# Nanobody substitutions against ATP synthase subunit delta

The target is ATP synthase subunit delta from Eubacteriales, possibly a single domain of it.

Target sequence: MTQKAVNNAKVLYRLNISRSDVEETHKIFTKAPFLLETLTNPVVSEEAKEVVLDKIARQSGMPELLENFMKMMCRIGEIGQITDIFNCYYEYWDKMNHILHAKVIYADDKAKEEKEAIQKQLESIYPDEKVVLSEETDASLLGGYVVRVGYEEYDHSYEGKLRRLERKLTGR

Starting nanobody, numbered sequentially like the target: QVQLQESGGGLVQAGGSLRLSCAASGSIESMLLVGWYRQAPGKQREFVAISVSGITSYAGSVKGRFTISRDNAKNTVYLQMNSLEPEDTAVYYCNVKTIEGGYWGQGTQVTVSA

The two are predicted to dock like this:
């Protein structure tokens, strides 16, 4: 992630384009990575690159403001980082719309029974945020679960509990 | 889903000319871009020419000698190759790119003898 990608993502956000339209455009470039190769190729004229974007927009229903943003990224030589720009846009969009993503890593299916409690606890810790959980299972955990929010970690695994007990015993 | 069929390859002496054709199973006018690539033995596939609605771009090694063109009514892409050199010896591939993906032909061999 570069500062240029962050700044361009903020510009994109301020265009007030629906997030779903940005996501649909992102899918096009994910499914067809050679399009980015074409748009960054120095032997392809800027006129040709803009015609490619016109065709994509007409065939996909891309909004005019998003198409113009993509053309501007070509003109200033930053289209090569468009994936990073879109990812920065989603992060900024979540921030501006008070959406907090939390990852829950369960030891097993029994630990998954804690989902509602985890949701309520996170909503209590972050009362101004809409908490959205993504769930994983890692059988290498001895039991319980780990919750990650940004760079904060709430370790309710057996390993985490044992390590905290070990520190208390050795540091008396 | 787009199917491509190349033709026109063969053996030619240095200084000669060939015209490659690529028939597409769909409308080439609706495609994002069409082009030609080539792969010499033991080398990576390399760009030769592309066309975006009549706007053309060429690799430096073929500029002035090769011309990409299209016939939208026949859904066919052409590569006119003039002043051929032994270094142009390769399998030539037609490529089209749509919003859903890139599609390749089977290739046609071009051999340029000294």
């Amino acid at each position: 992630m570069t500062q240029k990608a962050v700044n361009n993502a903020k510009v994109l956000y301020r265009l007030n384009i629906s997030r779903s339209d940005v996501e649909e455009t992102h899918k096009i470039f994910t499914k067809a990575p050679f399009l980015l190769e074409t748009l960054t190729n120095p032997v392809v004229s800027e006129e040709a690159k803009e015609v490619v974007l016109d065709k994509i927009a007409r065939q996909s229903g891309m909004p005019e403001l998003l198409e113009n943003f993509m053309k501007m990224m070509c003109r200033i030589g930053e289209i090569g980082q468009i994936t990073d720009i879109f990812n920065c846009y989603y992060e900024y969009w979540d921030k501006m719309n008070h959406i907090l993503h939390a990852k829950v890593i369960y030891a097993d299916d029994k630990a998954k029974e804690e989902k509602e409690a985890i949701q309520k606890q996170l909503e209590s810790i972050y009362p101004d945020e809409k908490v959205v959980l993504s769930e994983e299972t890692d059988a290498s955990l001895l039991g319980g679960y780990v919750v990650r929010v940004g760079y904060e970690e709430y370790d309710h695994s057996y390993e985490g509990k044992l390590r905290r007990l070990e520190r208390k015993l050795t540091g008396r | 889903q787009v199917q491509l069929q190349e033709s026109g390859g063969g053996l030619v002496q240095a200084g000669g000319s060939l015209r490659l054709s690529c028939a597409a199973s769909g409308s080439i006018e609706s495609m994002l871009l069409v082009g030609w690539y080539r792969q010499a033995p033991g080398k990576q596939r390399e760009f030769v020419a592309i066309s975006v609605s009549g706007i053309t771009s060429y690799a430096g090694s073929v500029k002035g000698r090769f011309t990409i063109s299209r016939d939208n009514a026949k859904n066919t892409v052409y590569l006119q190759m003039n002043s051929l050199e032994p270094e142009d010896t390769a399998v030539y591939y037609c490529n089209v790119k749509t919003i859903e993906g890139g599609y390749w032909g089977q290739g046609t061999q071009v051999t340029v003898s000294a």

No experiment stands behind these structures or outcomes; all are computed predictions.

## The CDR loops against the target's helices

Is there any predicted binding penalty from changing the binder's Leu32 to Pro? Yes, a large one. In CDR1, Leu32 packs against the target's Leu35, Lys55 and Ile56, while the proline variant finds no reliable pose. Proline probably fills that space poorly and may distort the loop.

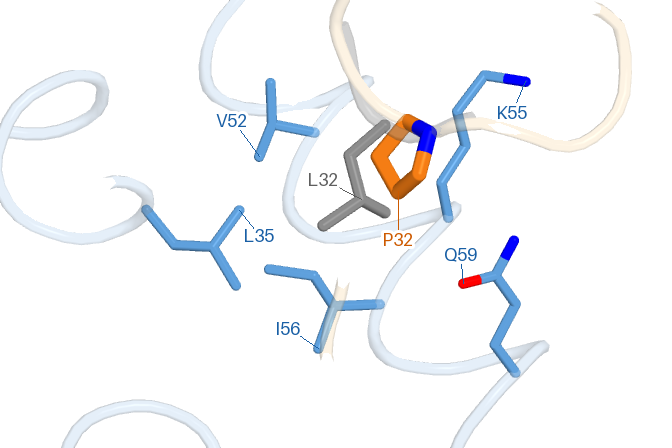
Leu32 to Pro near target Leu35, Lys55 and Ile56, with the old side chain gray, the new one orange and target residues blue. Only one of the repeated predictions is pictured each time, with dashes for its possible hydrogen bonds; the text goes by what most predictions agree on, which may be fewer bonds.

Hypothetically, would Ser57 to Asn in CDR2, with Ile99 to Leu in CDR3, make binding worse or better? Worse, by prediction. Asn57 keeps serine's hydrogen bond to the backbone of target Val43. But Leu99 leaves isoleucine's site among target Ile28, Ile56, Gln59 and Ser60 for Ala32. Despite new packing elsewhere, CDR1 loses two backbone hydrogen bonds, to target Lys55 and Gln59, suggesting an unfavorable shift in pose.

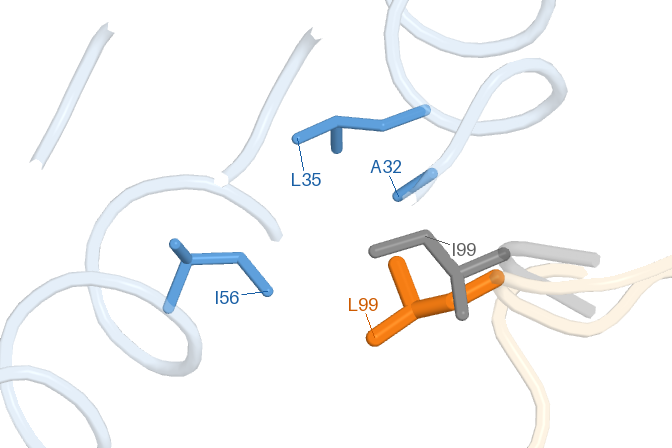
Ile99 to Leu near target Ala32, Leu35 and Ile56, with the old binder overlaid on the new pose.

With Val52 to Ile and Ser53 to Arg in CDR2, is the binder predicted to be stronger or weaker than the current lead? Much weaker, with no dependable pose. The binder's Val52 ordinarily nestles against the target's Ala48, Val51 and Val52, and Ser53 hydrogen-bonds to target Lys55. Crowding by isoleucine or repulsion between arginine and lysine could be responsible.

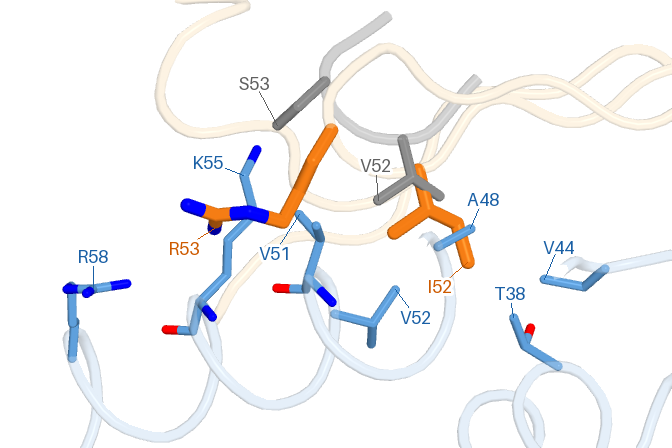
Val52 to Ile and Ser53 to Arg near target Ala48, Val51, Val52 and Lys55, overlaid on the earlier pose.

Do Met31 to Phe in CDR1 and Ile99 to Leu carry a predicted penalty? None, and no bonus either. Position 31 bonds to target Lys55 through its backbone, which phenylalanine preserves. Leu99 this time stays against target Ile56 and Gln59, so leucine need not displace the loop.

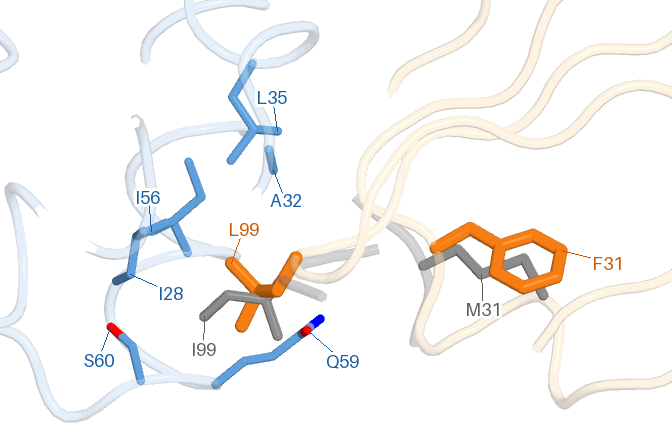
Met31 to Phe and Ile99 to Leu, with target Ile28, Ile56, Gln59 and Ser60.

Would Leu32 to Gln, with Ile55 to Asn in CDR2, be expected to hurt or help? Hurt, and badly: no credible pose emerges. Leu32's packing partners include target Leu35 and Ile56, and Ile55 rests on target Glu47 and Ala48. Both substitutions put polar amides where hydrocarbon was packed, a plausible cost that this trial cannot divide between them.

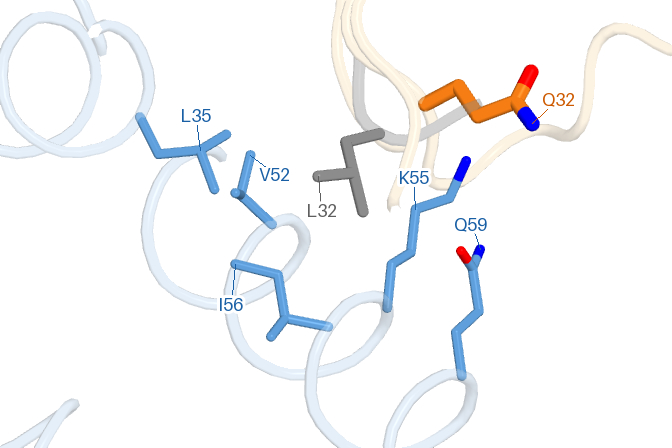
Leu32 to Gln near target Leu35, Lys55 and Ile56, overlaid on the earlier pose.

Which better describes the Gly102 to Gln variant, a stronger predicted binder or a weaker one? A stronger one. This CDR3 glycine only grazes target Phe34, whereas glutamine packs against it, probably covering more of the aromatic ring. The variant replaces the starting design as the current lead.

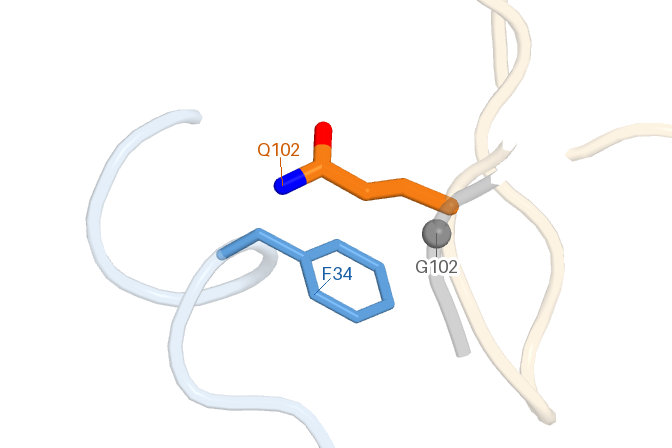
Gly102 to Gln beside target Phe34.

## CDR2's edge and the neighboring loops

Any predicted penalty from Ile55 to Glu? Yes. Glutamate still packs on target Glu47 and Ala48, but puts one negative charge beside another, which may unsettle CDR2. Ser53 loses its hydrogen bond to target Lys55, and Ser57 switches from the backbone of target Val43 to that of Ser45.

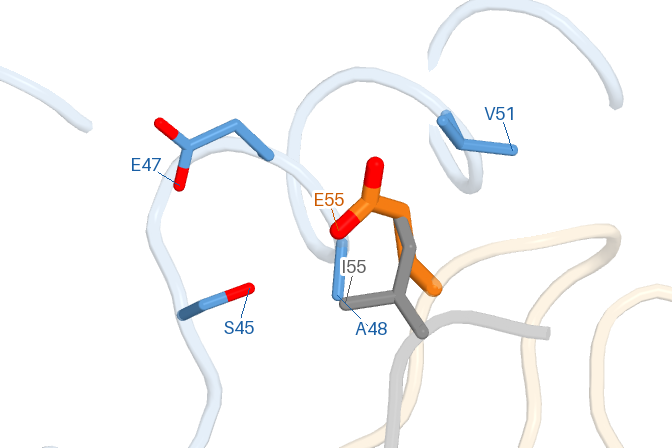
Ile55 to Glu near target Ser45, Glu47, Ala48 and Val51.

Would Met31 to Phe with Ser57 to Asn make modelled binding worse or better? Neither. Phe31 retains the backbone bond to target Lys55, and Asn57, small and polar like serine, still bonds to the backbone of target Val43. Asn57 and Leu99 have now each been tolerated apart, so neither is clearly to blame for their earlier result together.

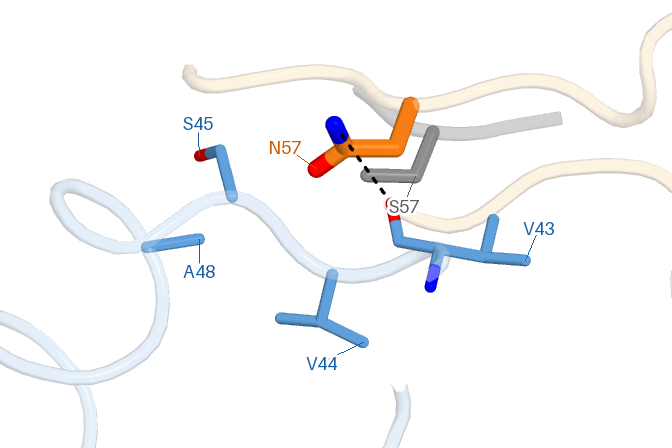
Ser57 to Asn near target Val43, Val44 and Ser45.

Is the Ile99 to Val variant a stronger or weaker predicted binder? Far weaker. In the current lead, Ile99 reaches target Ile28, Ile56 and Ser60; valine merely brushes target Ala32. One carbon shorter, it appears unable to hold this largely hydrophobic site between helices.

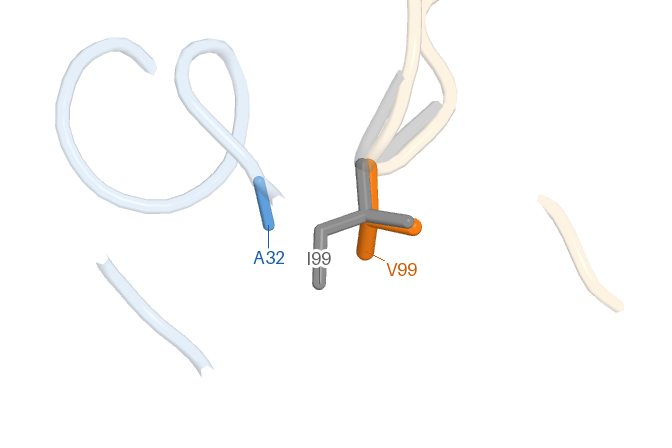
Ile99 to Val near target Ala32, with the old binder overlaid on the new pose.

Does Met31 to Phe alone bring a computed penalty? No, nor a bonus. The bond to target Lys55 comes from the backbone in both versions, and neither side chain packs on the target.

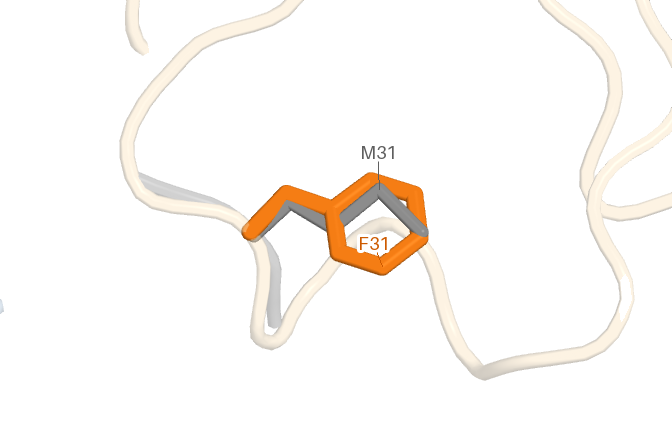
Met31 to Phe, with no target residue close enough to draw.

Would Ser57 to Arg be expected to worsen or improve binding? Worsen it greatly. Serine bonds to the backbone of target Val43; arginine does too, adds a bond to the Pro42 backbone and packs on Val43. Meanwhile the binder's Leu33 loses contact with target Thr38. The contacts do not explain so large a drop, though they show that extra bonds guarantee nothing.

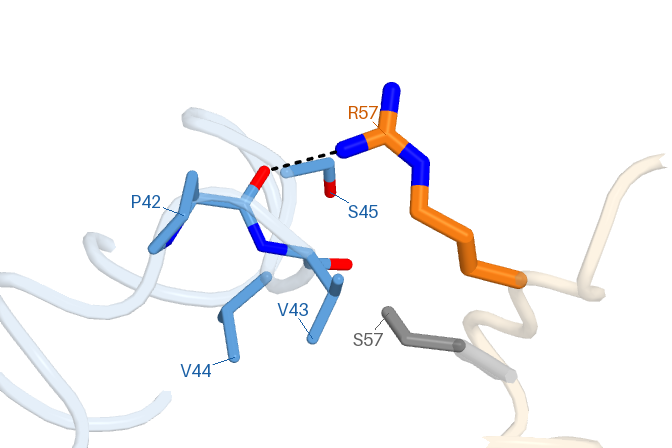
Ser57 to Arg near target Pro42, Val43, Val44 and Ser45.

Do Ser30 to Leu in CDR1 and Ile50 to Met in CDR2 give a stronger or weaker predicted binder? Neither; it is about equivalent. Position 30 keeps its backbone bond to target Gln59, and methionine, hydrophobic like isoleucine, takes over the packing on target Val44.

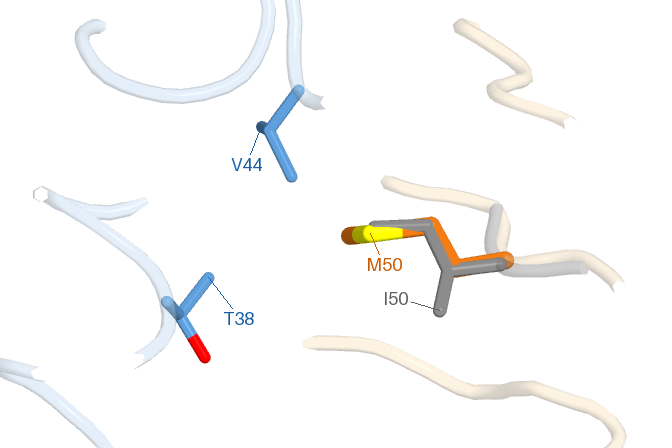
Ile50 to Met near target Thr38 and Val44.

## Around the target's Phe34, Thr38 and Lys55

Any predicted penalty from Leu33 to Ala in CDR1 with Ile99 to Leu? None; it's a bonus. Ala33 gives up leucine's packing on target Thr38, and Leu99 packs on target Ile56 and Gln59 where isoleucine met Ile28, Ile56 and Ser60. The binder's Ile50 leaves target Val44, while its framework Tyr37 gains a hydrogen bond to target Glu37.

Less bulk at 33 may let the binder settle differently, but alanine is never tried alone, so the credit belongs to the pair. Both join Gln102 in the current lead.

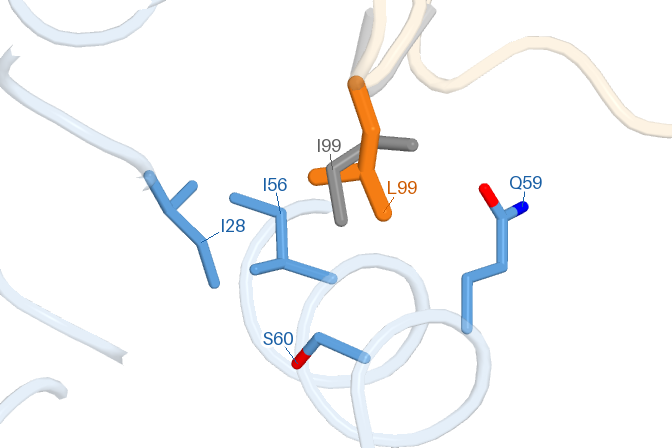
Ile99 to Leu near target Ile28, Ile56, Gln59 and Ser60.

On this new lead, would Met31 to Phe make predicted binding worse or better? Again, neither. The backbone bond to target Lys55 persists, and the binder's Ile55 loses contact with target Val51 at no evident cost.

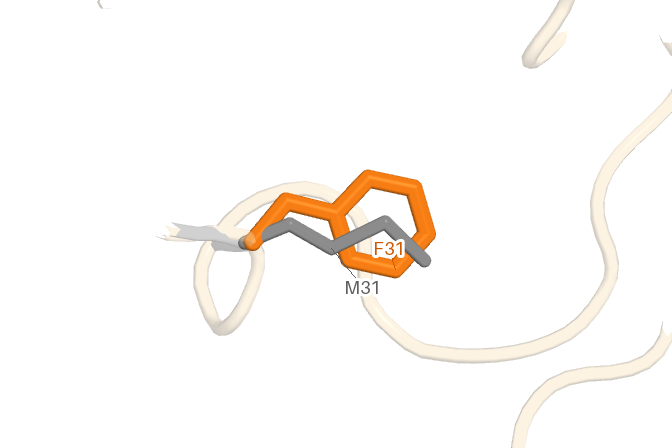
Met31 to Phe, with no target residue within drawing range.

Which describes Gly101 to Pro in CDR3, stronger or weaker modelled binding? Weaker. Both residues only skim target Phe34. The binder's Glu100 gains packing on target Lys31, but Tyr37 loses its bond to target Glu37 and Ile55 leaves target Val51. Proline's rigid backbone may deny the loop a shape that glycine allows.

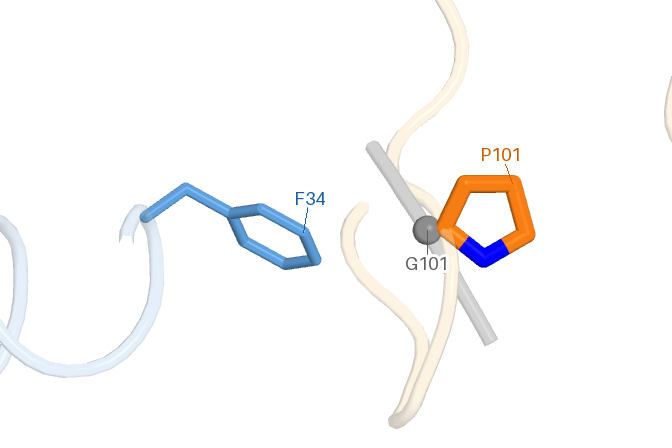
Gly101 to Pro beside target Phe34.

Is a penalty expected from Tyr58 to Leu in CDR2 with Gln102 to Trp? Yes, a severe one, leaving no trustworthy pose. In the current lead, Tyr58 hardly meets target Val43, while Gln102 packs on target Phe34. Tryptophan may be too bulky there, or tyrosine may support the nanobody's own structure; the trial cannot tell us which.

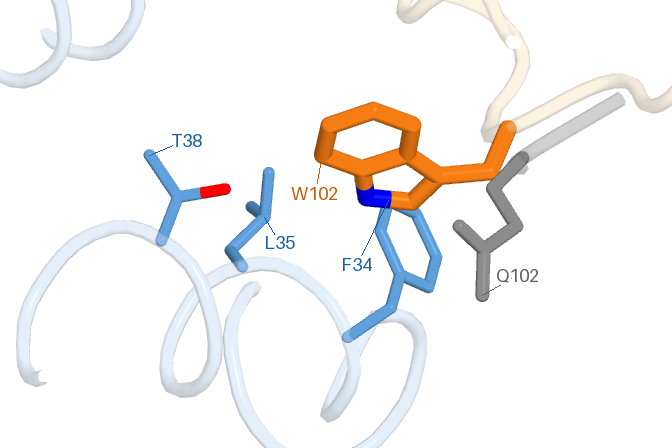
Gln102 to Trp near target Phe34, Leu35 and Thr38, overlaid on the earlier pose.

## CDR2 along the target's helix and loop

Hypothetically, would Ser53 to Asp make binding worse or better? Neither, by prediction. Serine's hydrogen bond to target Lys55 becomes a salt bridge, and aspartate packs on target Val51 and Lys55. The binder's Tyr37, however, loses its bond to target Glu37, which may offset the gain.

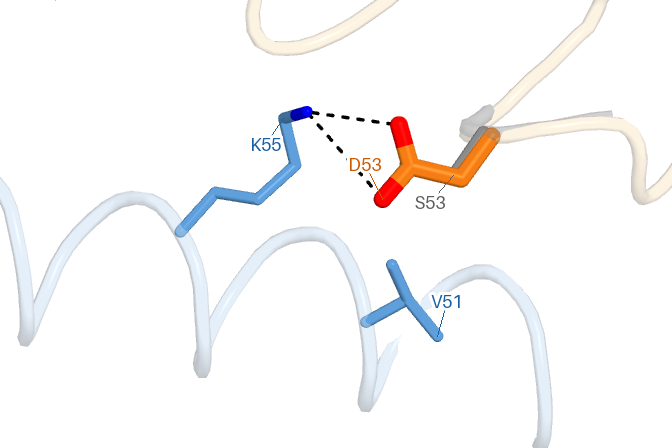
Ser53 to Asp beside target Val51 and Lys55.

With Ile55 to Asn and Ser57 to Phe, is the binder predicted to be stronger or weaker? Weaker. Phe57 packs on target Val43, Val44, Ser45 and Ala48, the first three of which serine only brushes in this lead. Asn55, though, makes no steady contact where isoleucine covered target Glu47, Ala48 and Val51. Either that loss or the added bulk at 57 could account for the result.

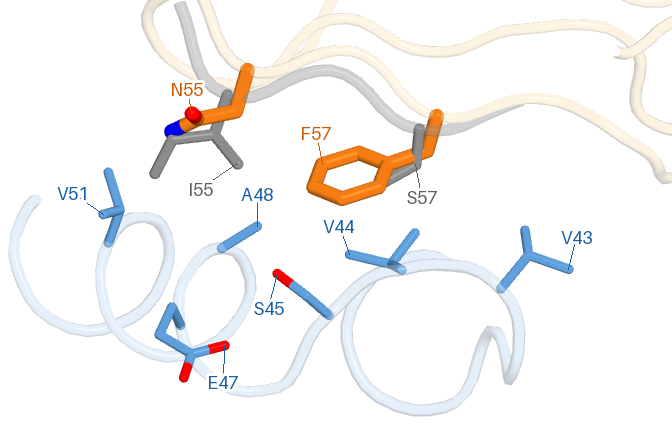
Ile55 to Asn and Ser57 to Phe near target Val43, Val44, Ser45, Glu47, Ala48 and Val51.

## What this target wants

The best design carries Leu33 to Ala, Ile99 to Leu and Gly102 to Gln. It is predicted to bind far better than the start, with moderate confidence in the modelled interface.

Final sequence: QVQLQESGGGLVQAGGSLRLSCAASGSIESMLAVGWYRQAPGKQREFVAISVSGITSYAGSVKGRFTISRDNAKNTVYLQMNSLEPEDTAVYYCNVKTLEGQYWGQGTQVTVSA

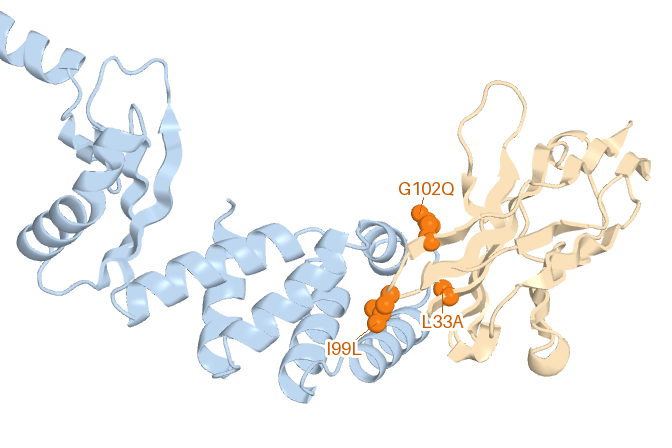
The final complex, with the target pale blue, the binder pale orange and the changed side chains as orange spheres.

The predictions favor hydrophobic side chains against the target's helices: Leu32 on target Leu35, Lys55 and Ile56, Val52 and Ile55 around target Ala48 and Val51, and leucine or isoleucine at 99 on target Ile56. They also favor Gln102 on target Phe34, and Ala33 in combination with Leu99. In the final model, the binder's Lys97 and Tyr37 engage target Glu37, and its Phe47 packs on target Val43.

The backbone of binder residues 29 to 31 bonds to target Lys55 and Gln59, leaving some side-chain freedom at 30 and 31. Serine or aspartate suits 53, and a small polar residue suits 57.

The predictions disfavor proline at 32 or 101, glutamate at 55, arginine at 57 and valine at 99. Gln32, Ile52, Arg53, Asn55, Phe57, Leu58 and Trp102 call for caution, although each fares poorly only within a pair of substitutions.